Designing a nanobody against a Lactobacillus Txe/YoeB toxin

A tyrosine on one of the target's helices is the landmark of this site, with a leucine one turn away and small polar residues nearby. The target is a Txe/YoeB family addiction module toxin from Lactobacillus, and the binder is a nanobody. The structures and binding effects described here may be plausible, but all are predictions, not measurements.

Target sequence: MDLIWTDRAWNEYLTWYSKGESKIVKRINKLIEDIKRHPYTGIGRPEGMQKDSQHRWARRVTHSDRLVYCIEDHRLVIYSCMTHYEGFKNDK

Starting nanobody: QVQLQESGGGLVQAGGSLRLSCAASGIIVSTHLLAWYRQTPGKQRERIAIIFPNGRAYYVDSVKGRFTISRDDAKNTMYLQMNSLIPEDTAVYYCNLIVLRPGIETEFWGRGTQVTVSS

Structure prediction before any mutation:
Amino acid sequence: MDLIWTDRAWNEYLTWYSKGESKIVKRINKLIEDIKRHPYTGIGRPEGMQKDSQHRWARRVTHSDRLVYCIEDHRLVIYSCMTHYEGFKNDK
Amino acid sequence: QVQLQESGGGLVQAGGSLRLSCAASGIIVSTHLLAWYRQTPGKQRERIAIIFPNGRAYYVDSVKGRFTISRDDAKNTMYLQMNSLIPEDTAVYYCNLIVLRPGIETEFWGRGTQVTVSS
């Protein structure tokens, strides 16, 4: 399964790394590997985002941060990995 | 083969300026983090500046306002402009390239360039 990052998600991932948050970076890596194995079950309390037109899902990164993703055409798209609370109503 | 080559170091009087360059070969830097570190004898190497692919930069307090990191991705090169130098800035300065993916973290380092600030 191919892994795709939006620009927002990529810069958030790099921000975690640049702040020295190695546990958070490792947590995100684990969540991504778990999603590849079972996209809608597993670690991080996977939850479908209600009323989201792109049918995105979320998993917990920290108590306040979420990994927001979807599966499209056998691709895993990561939309964000910082800040926990919103459905993405606009594309891109 | 990835190589990073620093240039621009040397001896400068306090209050002076230097510009360090880091040219990369064997890899395109445009999607990666670039950083400058420095090391004085007996101390751990410290990251003093980092620049993101989107151009955002962050600095440690001791250099903030005096040093500016920049990148020219078309030339595959990173810079450090150092102004208002003080003797405490005397160190070996290292270029650092971070290639990061889930499950992969690879860092490349230059050989370092000496900066000596005399009073």

Numbering runs sequentially along each chain, not by an antibody scheme. The tyrosine is target Y17, and the leucine is target L14. Every mutation is in the binder, and each variant is made from and compared with the template, meaning the best design so far.

1. T31R in CDR1 is combined with E107Q in CDR3. The threonine only grazes target W10, and the glutamate only grazes target Y17. The variant scores far above the starting design and becomes the template. R31 hydrogen-bonds to W10 through a backbone contact, while Q107 stays peripheral. Binder N54 gains a backbone hydrogen bond with target N11, and binder L100 reaches target L14, though binder P102 loses target W5. The new bonds may help, but neither mutation can be credited alone.

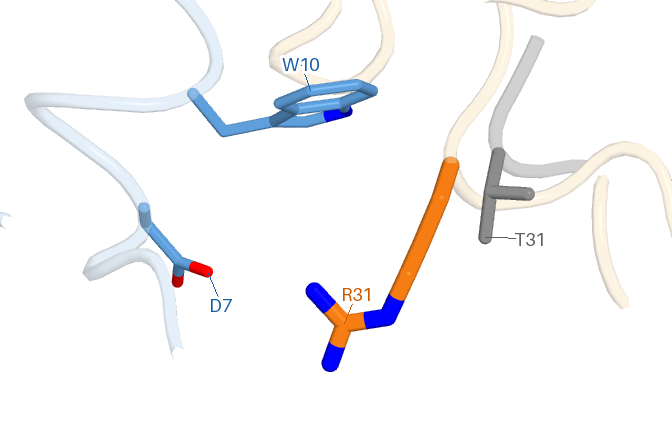
T31R beside target D7 and W10, with the old side chain gray, the new one orange and target residues blue. Here and below, any dashes link polar atoms that lie close in one sampled model; the discussion ignores those that don't recur across predictions.

2. P53L in CDR2 and P102L in CDR3 replace prolines that rest on target L14 and on target L3 and N29, respectively. The pair ranks far worse, and the template stays. No reliable pose emerges. Proline restricts the backbone, so either loop may have lost a useful shape.

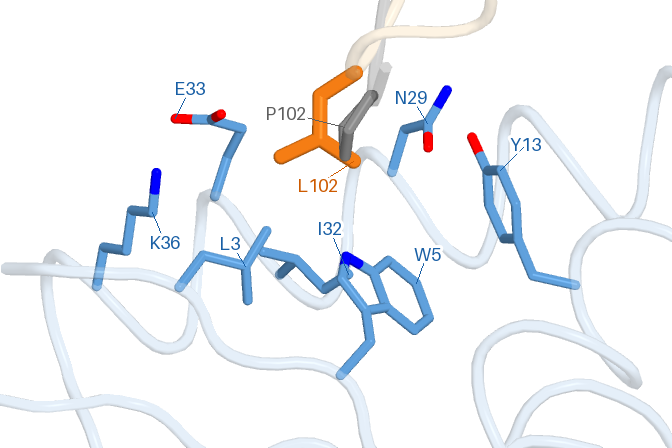
P102L with target L3, W5, N29 and I32.

3. F52H changes a CDR2 ring lying against target L14, T15 and S18, while P102S removes the proline touching target L3 and N29. Predicted affinity rises, and both are carried forward. H52 packs against target N11, L14 and T15 and hydrogen-bonds to T15 and the N11 backbone; S102 finds no lasting partner. Binder I50 picks up target Y17 and S18, and binder Y58 picks up S18, while binder N54 loses N11 and binder L100 loses L14. Histidine may fit this partly polar patch better, though the paired change leaves that open.

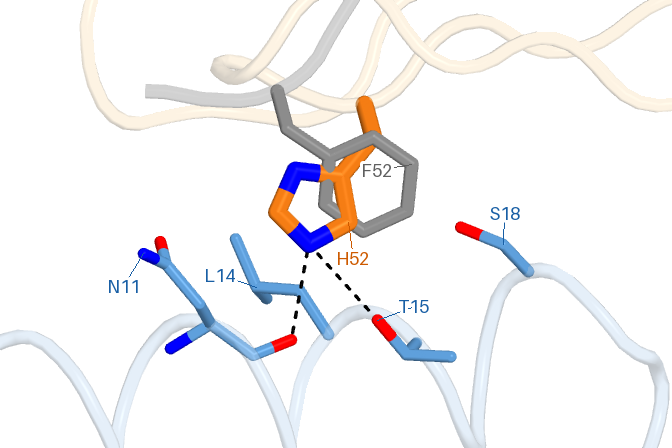
F52H with target N11, L14, T15 and S18.

4. L33F puts an aromatic ring in place of the CDR1 leucine that sits against target L14 and Y17. It is predicted to be very harmful and is dropped. The model cannot place the binder with confidence, perhaps because the ring does not fit the space that leucine fills.

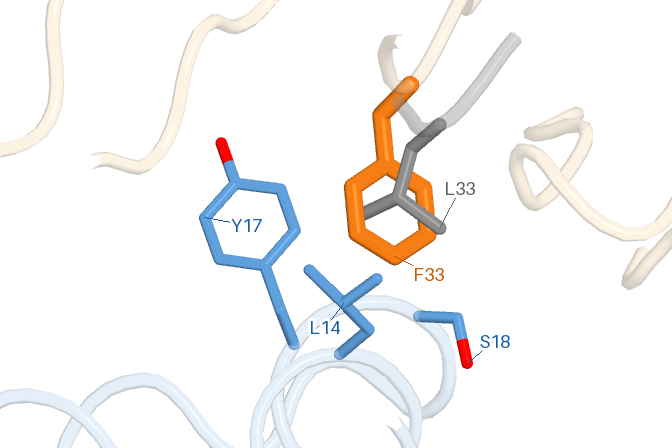
L33F with target L14, Y17 and S18.

5. L33H changes the same leucine, and L100Y changes a CDR3 leucine contacting target Y13 and Y17. This variant scores far below the template. Its binding geometry is uncertain, so the contacts offer no explanation. Both mutations bring polar rings to a hydrophobic surface, and either could be responsible.

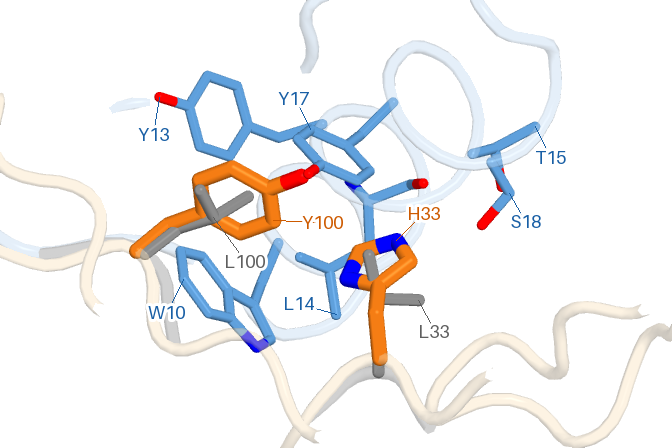
L100Y and L33H laid onto the earlier design's pose, near target Y13, L14 and Y17.

6. P53A trims the proline that touches target L14. Predicted affinity falls sharply, so the proline stays. Alanine hardly reaches L14, and the loss probably reflects both the poorer fit and a less constrained CDR2 backbone.

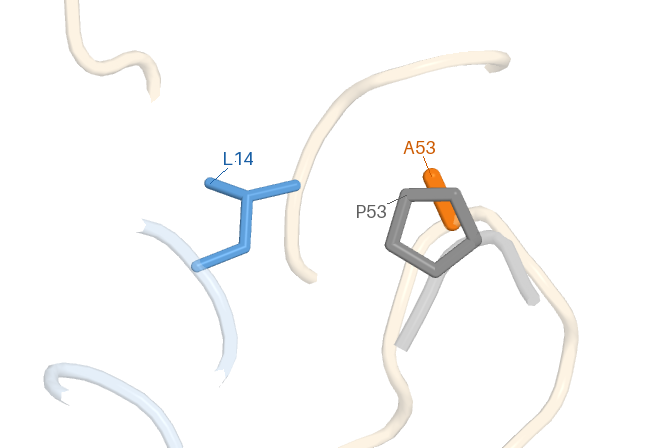
P53A beside target L14.

7. Y58H alters a CDR2 tyrosine lying over target S18 and K19, and I98L alters a CDR3 isoleucine against target Y17. Together they rank far worse, and neither is kept. No dependable pose is found. A smaller ring or a shifted branch point could disturb packing, but their effects cannot be separated.

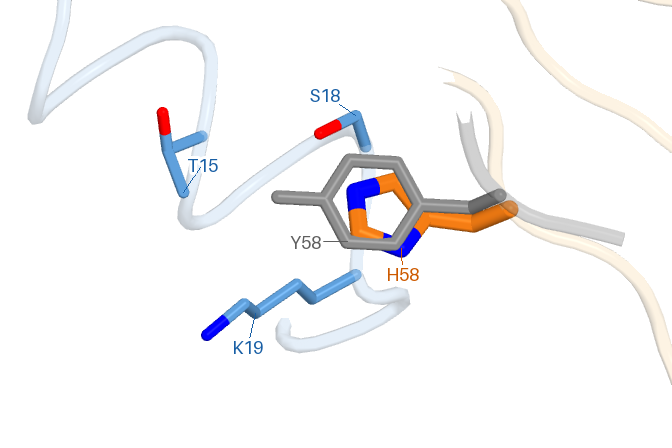
Y58H with target T15, S18 and K19.

8. P53I replaces the proline on target L14, while E105Y replaces a CDR3 glutamate that packs against target Y17 and hydrogen-bonds to it. The combination is predicted to be very harmful and is set aside. I53 still contacts L14, and binder L100 regains it, but Y105 only brushes Y17. The lost hydrogen bond, the lost proline rigidity, or both may be the cause.

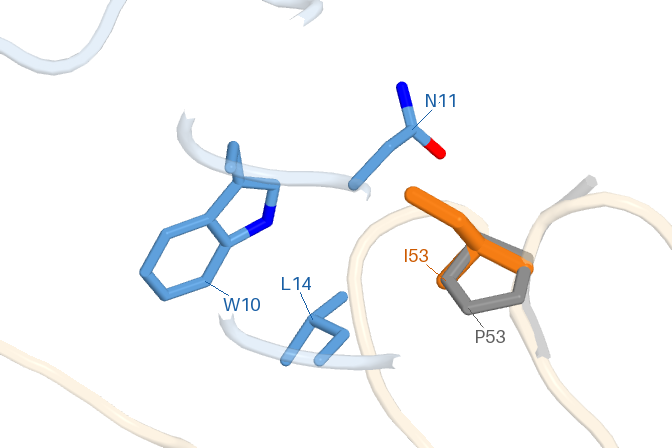
P53I with target W10, N11 and L14.

9. S102P returns proline to a position where serine has no stable target contact. The variant ranks better and becomes the template. P102 nestles against target L3 and W5, both on a strand, and helical I32, while binder L100 recovers target L14. A rigid, nonpolar ring seems to suit this patch. The result also indicates that F52H supplied the gain in variant 3.

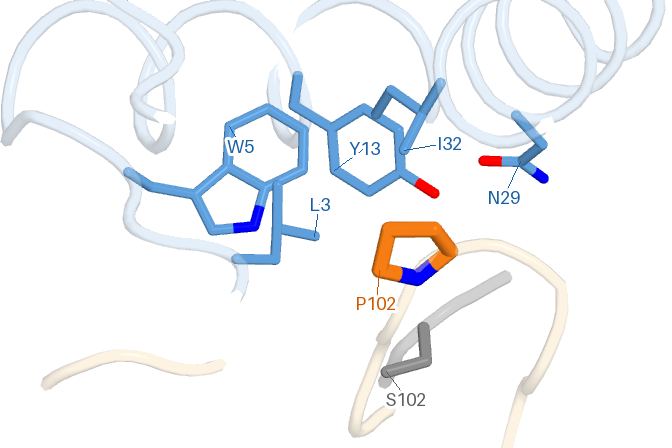
S102P with target L3, W5 and I32.

10. R31K is paired with G103N in CDR3. In this template, the arginine forms a salt bridge with target D7 as well as its backbone hydrogen bond with target W10, and the glycine scarcely meets target N29. The pair scores below the template and is discarded. N103 now packs against N29, but K31 loses both bonds and only skims target W10 and L14. Lysine may lack the reach of arginine's guanidinium group, although losing glycine's flexibility could also matter.

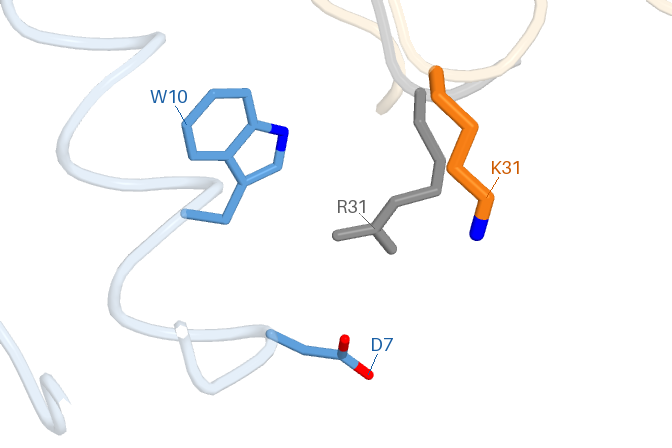
R31K beside target D7 and W10.

11. E105D shortens the acidic side chain that packs against and hydrogen-bonds to target Y17. It is predicted to be harmless but brings no clear gain, so glutamate stays. Aspartate keeps both interactions, and binder Q107 adds a hydrogen bond to Y17. A carboxylate at either length appears adequate.

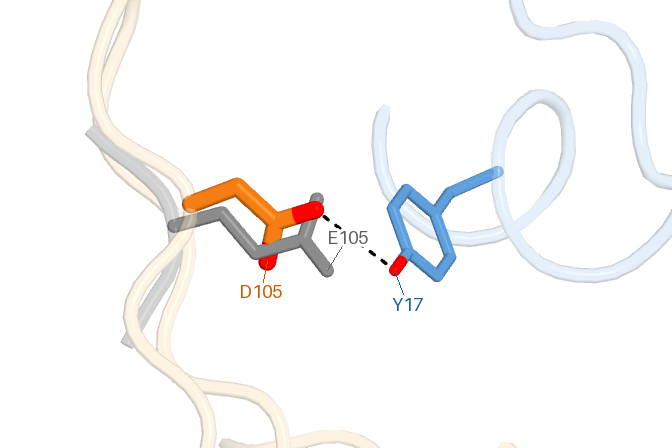
E105D beside target Y17.

12. L100F enlarges the leucine that spans target Y13, L14 and Y17. Predicted affinity falls steeply, and the template is unchanged. F100 touches target W10, Y13 and L14 but leaves Y17. A flat ring may be unable to settle among these side chains as leucine does.

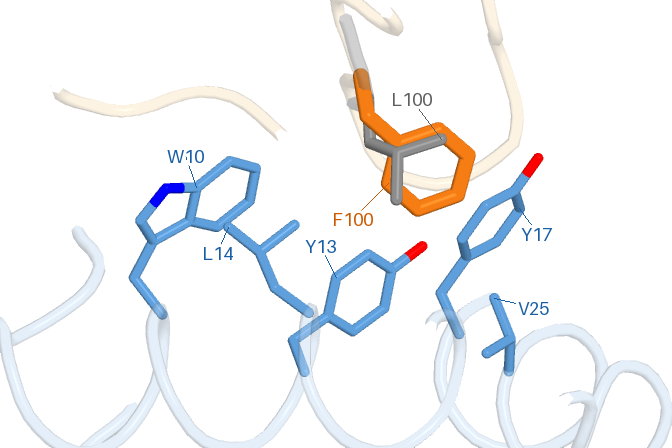
L100F with target W10, Y13, L14 and Y17.

13. L33I swaps the leucine on target L14 and Y17 for its isomer. The variant ranks far worse and is not retained. I33 touches the same residues, yet binder R31 loses its hydrogen bond with target W10, and binder framework residue R47 loses its bond to the target S18 backbone. Branching nearer the backbone may shift how the whole binder sits.

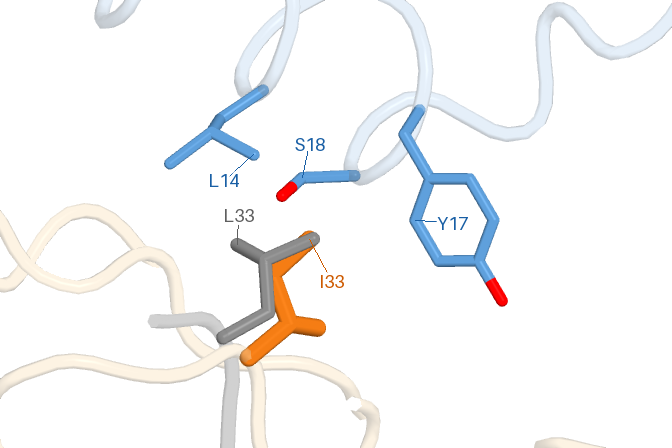
L33I with target L14, Y17 and S18.

14. L100W replaces the leucine against target Y13, L14 and Y17, and G103V replaces the glycine at the edge of target N29. The result scores far below the template, which stands. W100 keeps leucine's partners, adds target W10 and hydrogen-bonds to Y13, while V103 contacts target N29 and I32. These richer contacts do not explain the decline; crowding or loop strain might.

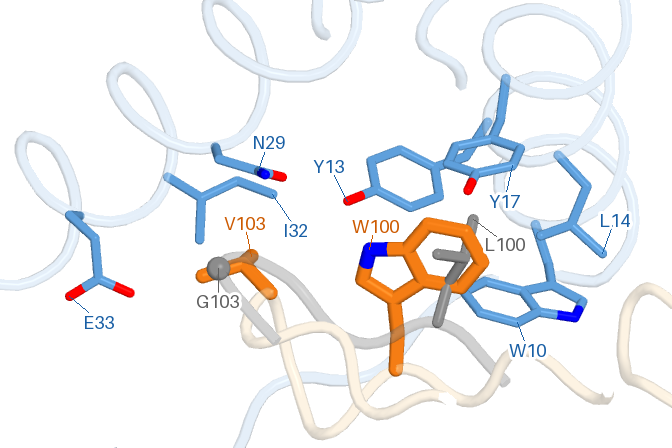
L100W and G103V with target W10, Y13, L14, Y17, N29 and I32.

15. Y58W widens the ring covering target S18 and K19. Predicted affinity is essentially unchanged, and tyrosine is kept. W58 holds both contacts and extends to target T15, suggesting that this edge has room for a larger ring but does not reward it.

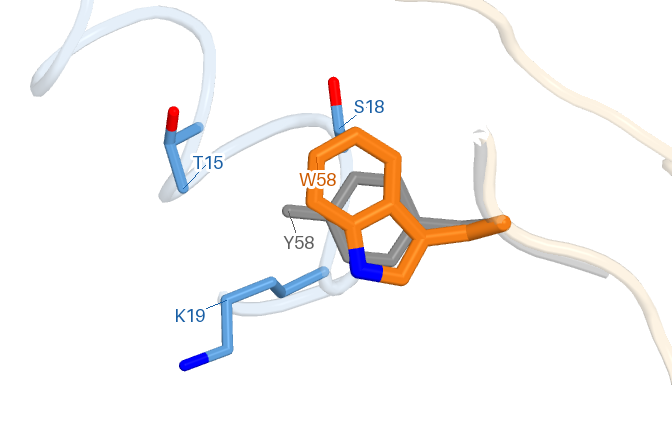
Y58W with target T15, S18 and K19.

16. H52L removes the histidine that packs against target N11, L14 and T15 and hydrogen-bonds to N11 and T15. The mutation is predicted to be helpful and enters the template. Leucine keeps the packing without those bonds. Binder N54 regains its packing and backbone hydrogen bond with N11, and binder P102 reaches target N29, though binder I50 leaves target Y17. Since histidine and leucine both improve on phenylalanine, compact fit probably matters more here than polarity.

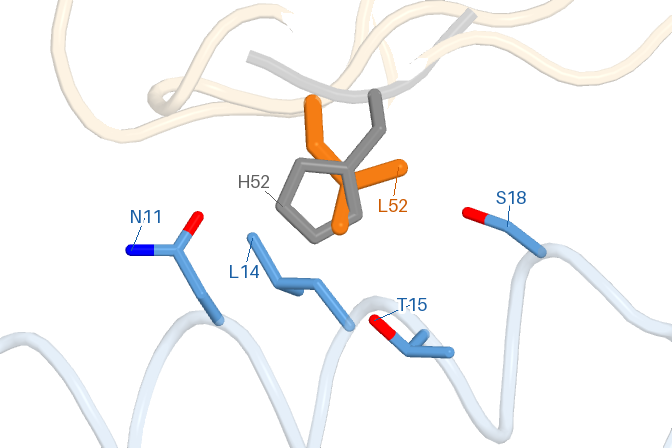
H52L with target N11, L14, T15 and S18.

17. L33S puts a small polar residue in place of the leucine against target L14 and Y17. It ranks far worse, so leucine remains. No convincing complex is modelled. Serine presumably leaves a gap, which fits the view that this spot needs leucine's particular size and shape.

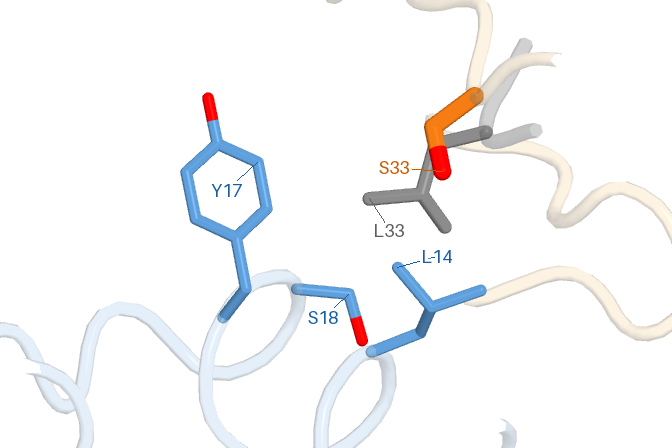
L33S with target L14, Y17 and S18.

18. Y58I changes the ring over target S18 and K19, and L100Y changes the leucine on target Y13, L14 and Y17. Predicted affinity falls a long way, and both are dropped. Each new residue keeps the old partners, Y100 hydrogen-bonds to Y13, and binder P102 gains target W10 and Y13. However, binder R31 loses its bonds with target D7 and W10, and binder L52 loses target N11. A ring at 100 may displace the binder, though Y58I could contribute.

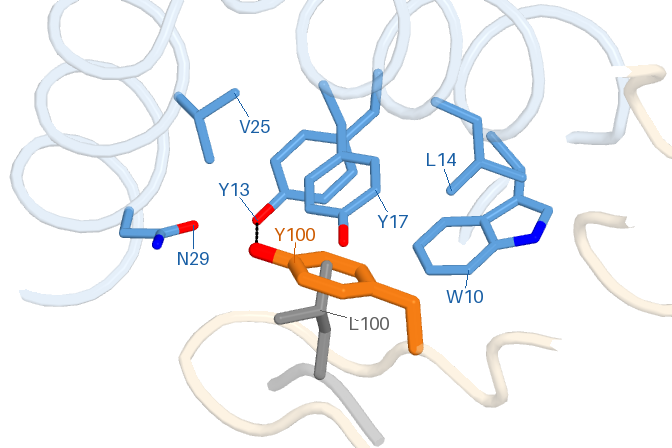
L100Y with target W10, Y13, L14 and Y17.

19. L33I alters the leucine on target L14 and Y17, and P102S alters the proline on target L3, W5 and N29. The variant scores far below the template and is not adopted. Its pose is unresolved, but the outcome agrees with variants 9 and 13, where each substitution was separately unfavorable.

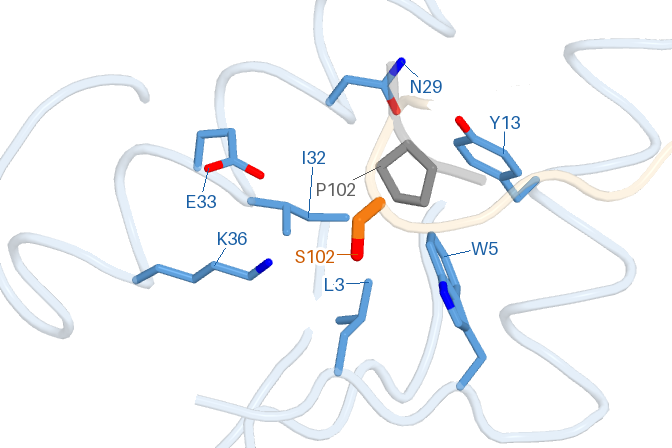
P102S with target L3, W5, N29 and I32.

The best design overall is variant 16, carrying T31R, F52L and E107Q relative to the start. It ranks far better than the starting nanobody, and its interface is predicted with confidence.

Final sequence: QVQLQESGGGLVQAGGSLRLSCAASGIIVSRHLLAWYRQTPGKQRERIAIILPNGRAYYVDSVKGRFTISRDDAKNTMYLQMNSLIPEDTAVYYCNLIVLRPGIETQFWGRGTQVTVSS

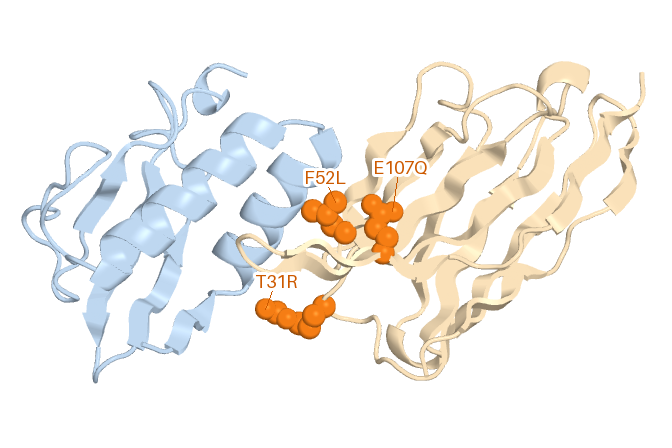
The whole final complex, with the target pale blue, the binder pale orange and side chains that differ from the start as orange spheres.

The predictions favor a binder that fits closely around target L14 and Y17 with modestly sized nonpolar side chains. Binder L33 and L100 contact both residues, I98 adds to the packing on Y17, and leucine is the preferred choice tested at 52, against target N11, L14 and T15. Proline is favored at binder 53, on L14, and at 102, on target L3, W5 and N29.

Around this core, the models favor arginine at binder 31 for target D7 and W10, although it was never changed alone, and either glutamate or aspartate at 105 for Y17. Tyrosine or tryptophan serves at 58, over target S18 and K19. Binder R47, I50 and N54 add contacts with target S18 and N11 but were not varied.

The predictions argue against replacing L33, even with isoleucine, against aromatic rings at 100, and against giving up either proline. Extra contacts alone are a poor guide on this surface, where shape appears to count for more.